Q: A glycine ends the target's chain, the residue that carries sulfur in this protein family. The target is the molybdopterin synthase sulfur carrier subunit from Halteria grandinella, and the binder is a nanobody.

Target sequence: MASQTRRPVKLLYFASAKEFLGNLPSEDYALDDSIKTGADLIKSVKQRHADNTNFIAILDRSMIAINDEYVYELATVVLKGGEEVAIIPPISGG

Starting nanobody: QVQLQESGGGLVQAGGSLRLSCAASGNISSISLMGWYRQAPGKEREFVAAIFTSGRSLYADSVKGRFTISRDNAKNTVYLQMNSLKPEDTAVYYCASIDDGYWGQGTQVTVSS

In silico complex, binder last:
Amino acid sequence: MASQTRRPVKLLYFASAKEFLGNLPSEDYALDDSIKTGADLIKSVKQRHADNTNFIAILDRSMIAINDEYVYELATVVLKGGEEVAIIPPISGG
Amino acid sequence: QVQLQESGGGLVQAGGSLRLSCAASGNISSISLMGWYRQAPGKEREFVAAIFTSGRSLYADSVKGRFTISRDNAKNTVYLQMNSLKPEDTAVYYCASIDDGYWGQGTQVTVSS
């Protein structure tokens, strides 16, 4: 029974991503059955924060690292549970 | 308060090397991710490389295999070794404490052909 549920991922929020969430640096994020890939995860995070347009905008422009590896194609990463997922926004400079 | 001091920029010929340093000081107990960004004239600031406290590193595709980021945790210093430099690497390079949101003032790197 317990082996059916994947461990939560740990979302790590940096810079403006953290700031737009009220200075939330991290959270444990449950993986329901609809979340298979990194792309599914980010879609779920966007849906949870749909009213926070600033956060959505910065998330769309952020680099995503999973277990300290930059991921260019989130749909290719199958989540097993327990991953650390870093959301690293661009730092603006004109 | 975190203060970042960059050094090591300059003028170099294409194919050459430079080593940038970034010393962090102040209230640094929460820093887990530091990195380098760069801004060329007329372009947006772009990611170059980052390194976690664990030593794990991330690179932009444009610099993979040529640049190496490293850190000395005892000195709270991050290094960017830039080899095989190209004119397109010309930019102001900024050190950042990514988890704290602090920037250095930047150091100019100019690569001439």

How should I read the comparisons?

A: Structures and effects alike are computed, and no experiment confirms them. Each mutant is made from the baseline, the best design so far, and compared with it. Numbering is sequential along each chain, with no antibody scheme. The starting nanobody has no reliably modelled position on the target.

Q: Does L33T, in the binder's CDR1, weaken the interaction?

A: Yes, it is predicted to. Threonine is shorter and more polar than leucine, so it offers less greasy surface. Neither version settles on the target, so contacts cannot explain the loss. L33 stays.

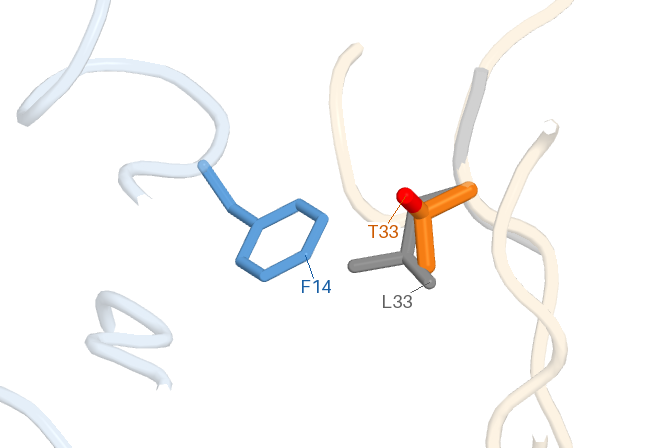
L33T near target F14, with the old binder laid onto the new pose; old side chains are gray, new ones orange and target residues blue. In every panel, a dashed line is a polar contact in that particular model; the text goes by what most predictions agree on, which may be fewer bonds.

Q: What's the likely effect of F52N, in CDR2?

A: Likely a loss in binding. A small polar amide replaces a broad aromatic ring, which may remove useful packing surface, though the placement is uncertain before and after. F52 is kept.

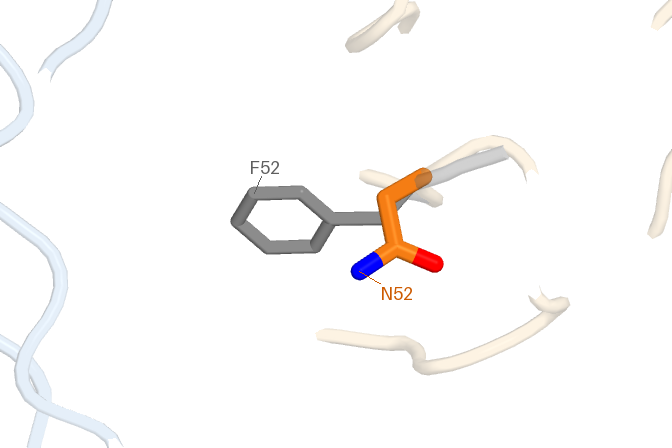
F52N, with the old binder laid onto the new pose and no target residue close enough to draw.

Q: If the baseline acquires Y59F, also in CDR2, which way would binding move?

A: Probably nowhere. The ring remains and only its hydroxyl goes. The binder still has no dependable pose, and the baseline keeps Y59.

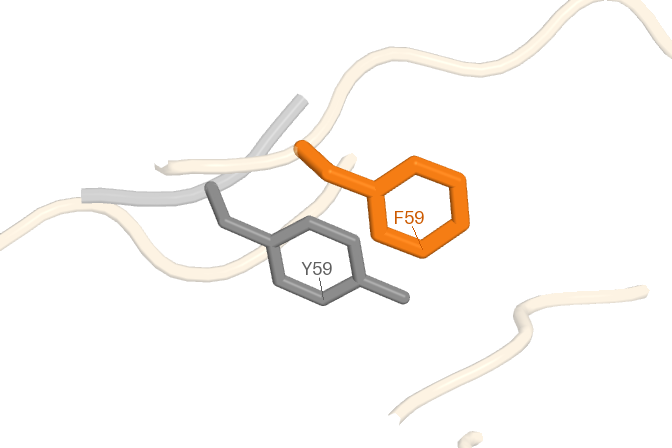
Y59F, with no target residue close enough to draw.

Q: Is binding lower or higher after L33F?

A: Lower, in the prediction. The docking remains unresolved, but with both a smaller polar residue and a larger hydrophobic one losing to leucine, size and shape may matter at this CDR1 position. L33 remains.

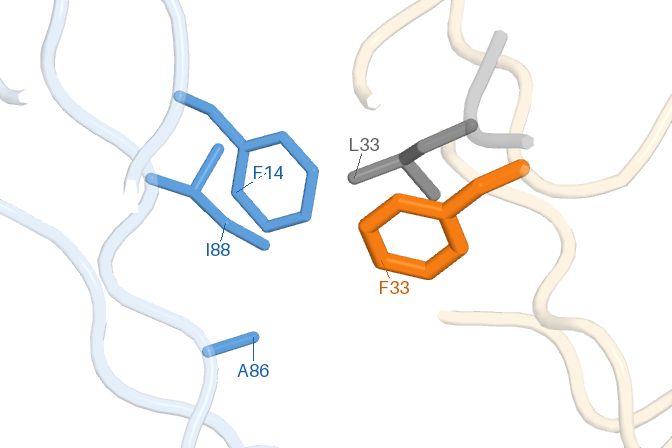
L33F with target F14, A86 and I88.

Q: Which direction does binding move with L58Y, in CDR2?

A: Downward, as modelled. Tyrosine brings a ring and a hydroxyl in place of leucine's branched chain. No trustworthy arrangement emerges to show why that hurts, and the mutation is dropped.

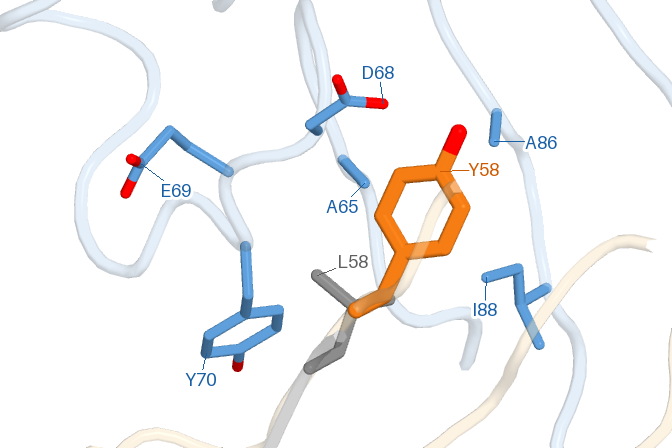
L58Y with target A65, D68, E69, Y70, A86 and I88.

Q: Does L58K strengthen the binder's hold?

A: No, binding is expected to weaken. Lysine puts a flexible, charged chain in a hydrophobic residue's place, and such a charge is costly to bury. That is only a possible reason, since the pose is still unsettled. The baseline is unchanged.

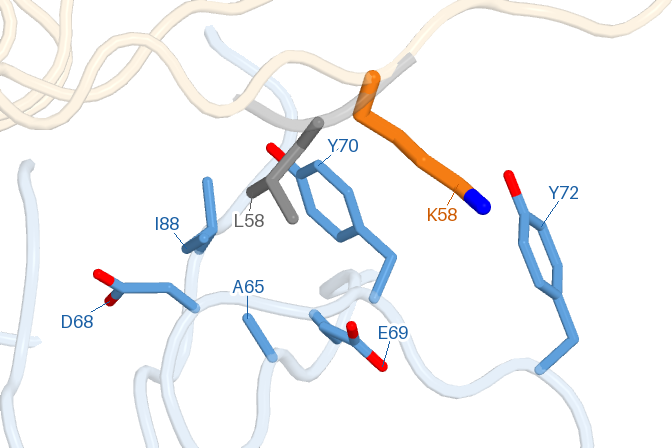
L58K with target A65, D68, E69, Y70, Y72 and I88.

Q: Does L58F weaken the interaction?

A: No, the predicted interaction tightens, and a credible pose appears. Binder F58 lies against target A65 and I88 on the strands, and D68, E69 and Y70 in a loop. The patch seems to suit a flat, wholly nonpolar ring: leucine may cover too little of it, while tyrosine's hydroxyl and lysine's charge may be poorly accommodated. L58F enters the baseline.

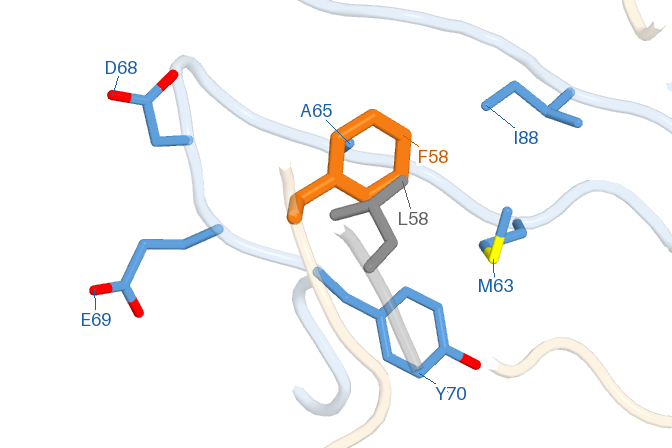
L58F with target M63, A65, D68, E69, Y70 and I88.

Q: What's the likely effect of D100G/G101A, in CDR3?

A: Likely a large loss. In the baseline, binder D100 forms a salt bridge with K18 on a target helix, and G101 grazes target A15, I91 and S92. The mutant no longer docks convincingly. Removing the charge could be responsible, as could adding a methyl group or altering the loop's flexibility; the pair cannot separate these. Both mutations are discarded.

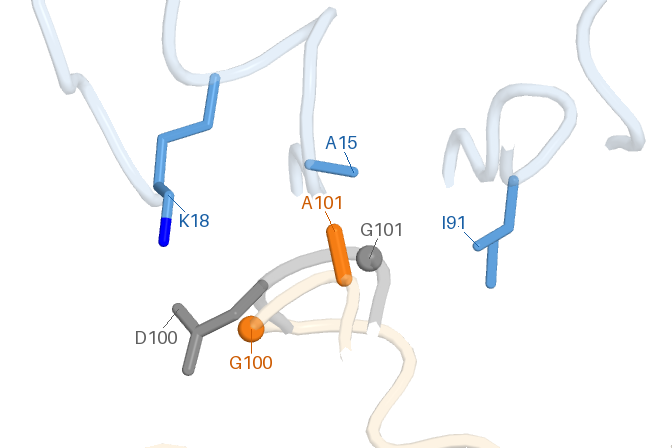
D100G/G101A laid onto the earlier design's pose, with target A15, K18 and I91.

Q: Suppose the baseline acquires F52Y. Which way would binding move?

A: Upward, most likely. Both rings rest on L12 in a target strand, so this CDR2 packing is preserved. No new hydrogen bond appears to account for the hydroxyl's benefit, and the contacts leave the gain unexplained. F52Y is carried forward.

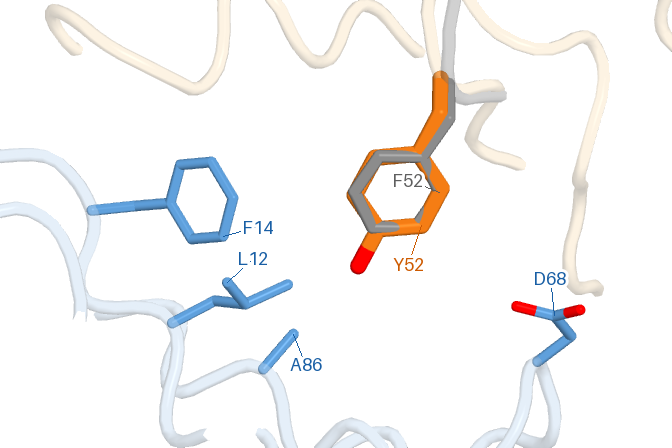
F52Y with target L12, F14, D68 and A86.

Q: Is binding lower or higher after Y52I?

A: Much lower, by prediction. Binder I52 meets target F14 instead of L12, and other contacts shift. Binder I98 loses target F14 and I88, binder F58 trades target E69 for A86, and binder K64 comes against E69. Together with the asparagine result, this suggests that position 52 needs a ring's reach and shape to seat the binder. Y52 stays.

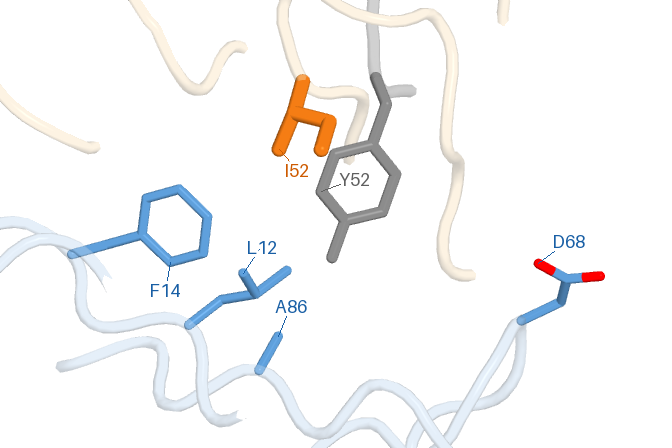
Y52I with target L12, F14, D68 and A86.

Q: Which direction does binding move with I98M, in CDR3?

A: Upward, in the model. Isoleucine packs against target F14 and I88, whereas methionine in this mutant keeps only I88. Next door, binder D99 gains a backbone hydrogen bond to target K18. The unbranched, flexible methionine may let the loop settle more favorably. I98M joins the baseline.

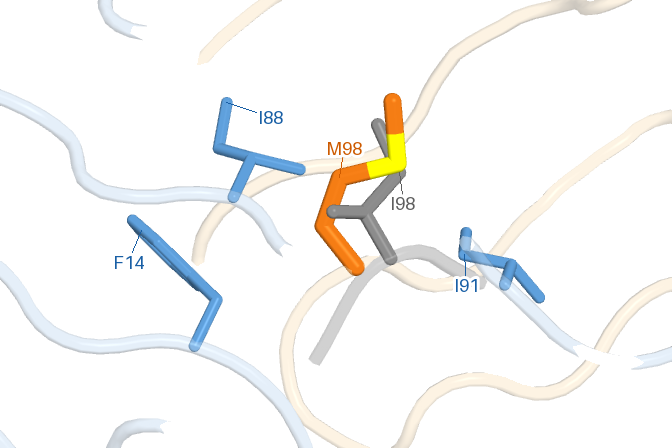
I98M with target F14, I88 and I91.

Q: Does I28T/S32T, in CDR1, strengthen the binder's hold?

A: Yes, it is predicted to. Binder position 28 has no persistent target contact with either residue, and position 32 only brushes target F14 before and after. The contacts offer no explanation, and neither mutation can take the credit alone. Both are kept.

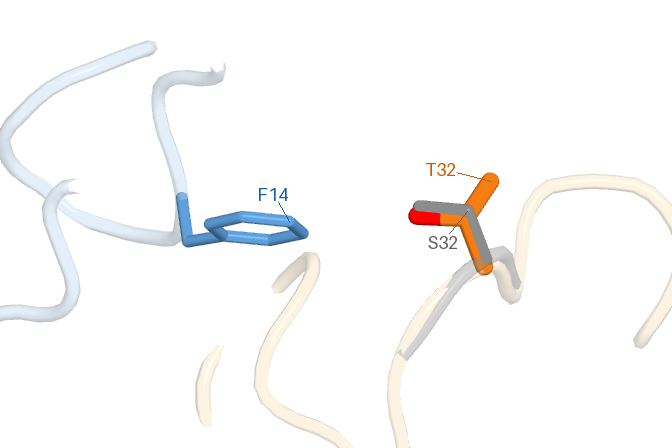
S32T with target F14.

Q: Does L33N weaken the interaction?

A: Yes, sharply, according to the prediction. In this baseline, binder L33 packs against target F14 and I88, and with asparagine the pose becomes unreliable. A polar amide is probably a poor partner for those two hydrophobic side chains. Given the threonine and phenylalanine results, the spot appears to want a nonpolar residue of about leucine's size. L33 is retained.

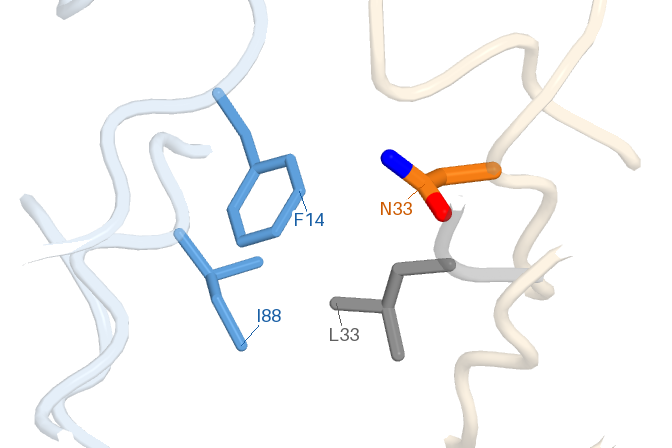
L33N with target F14 and I88.

Q: What's the likely effect of S57L, in CDR2?

A: Likely a loss in binding. Serine and leucine both make only glancing contact with target D68. Leucine may add greasy surface beside a charged residue without burying it, although the contacts show no clear cause. S57 stays.

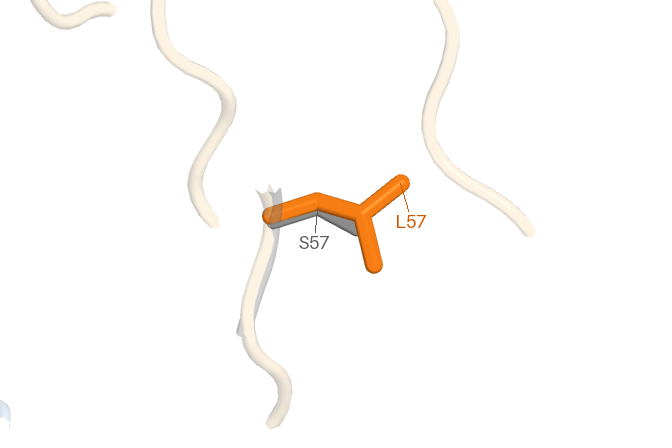
S57L, with no target residue close enough to draw.

Q: If the baseline takes S57N instead, where would binding go?

A: Probably nowhere; it stays flat. Asparagine skims target D68 just as serine does. This fits a position at the rim of the interface, where either polar residue can face water. The baseline keeps serine.

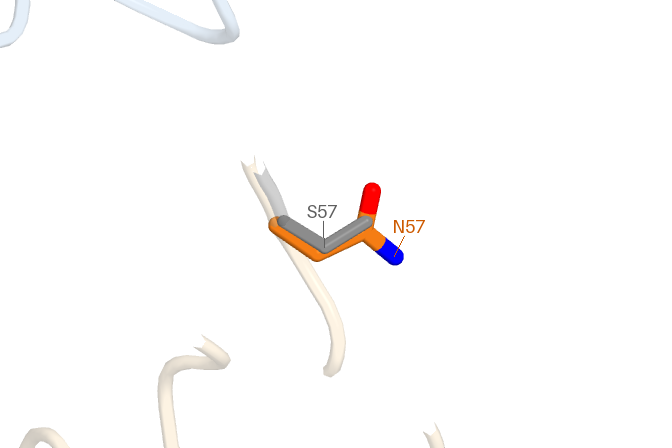
S57N, with no target residue close enough to draw.

Q: Is binding lower or higher after D100K, in CDR3?

A: Far lower, as computed. The salt bridge from binder D100 to target K18 disappears, and the new lysine only grazes target A15. Binder F47 and F58 also lose their packing on target Y70. Like charges probably repel and disturb the wider fit. This agrees with D100G/G101A, which also removes the acid. D100 is kept.

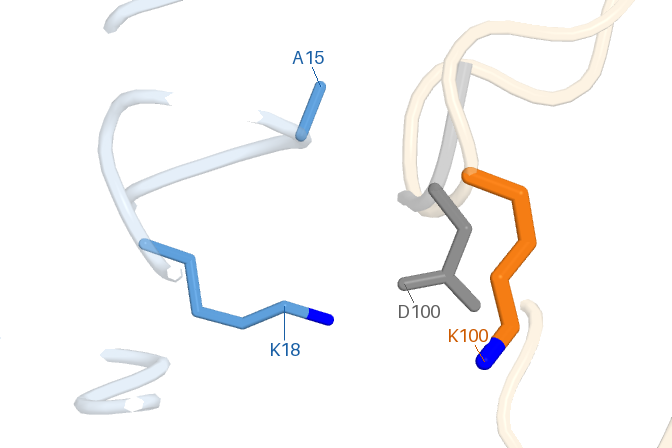
D100K with target A15 and K18.

Q: Which design comes out best overall?

A: The one carrying I28T/S32T/F52Y/L58F/I98M. It is predicted to bind far better than the starting nanobody, with moderate confidence in the modelled interface.

Final sequence: QVQLQESGGGLVQAGGSLRLSCAASGNTSSITLMGWYRQAPGKEREFVAAIYTSGRSFYADSVKGRFTISRDNAKNTVYLQMNSLKPEDTAVYYCASMDDGYWGQGTQVTVSS

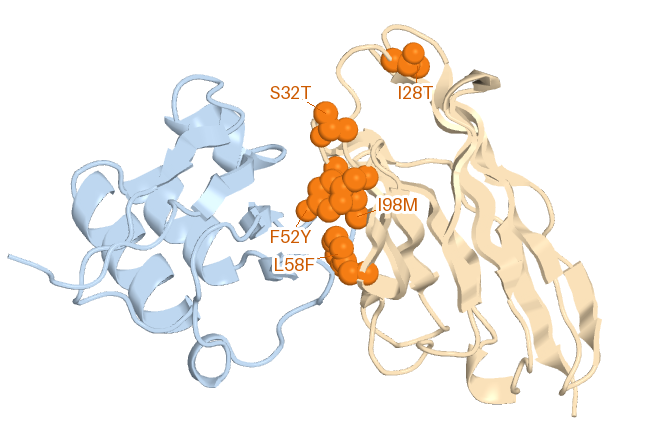
The final complex, with the target pale blue, the binder pale orange and side chains that differ from the start as orange spheres.

Q: What does this target want from a binder?

A: The predictions favor well-fitted hydrophobic side chains across the target's strands. Binder L33 and M98 both cover target F14 and I88 in the final model. Position 52 does best with tyrosine, against target L12, and position 58 with phenylalanine, against target A65, E69, Y70 and I88.

Around that core, they favor complementary charges, with the clearest support for an acid at binder position 100 facing target K18. Binder D99 adds backbone hydrogen bonds to target A15 and K18. Binder R56 forms salt bridges with target D68 and E84, and binder K64 with E69.

The framework contributes too. Binder F47 lies on target M63 and Y70, and binder D61 meets Y72. Binder Y37, R45 and W103 hold the target's tail at I91, S92 and the terminal G94. These framework positions, like R56 and D99, are never varied, so their preferences remain open.

The predictions argue against polar residues or a bulky ring at binder position 33, losing the ring at 52, leucine at 57, tyrosine or lysine at 58, and above all against reversing the charge at 100 or placing a polar amide on the target's F14 and I88 patch.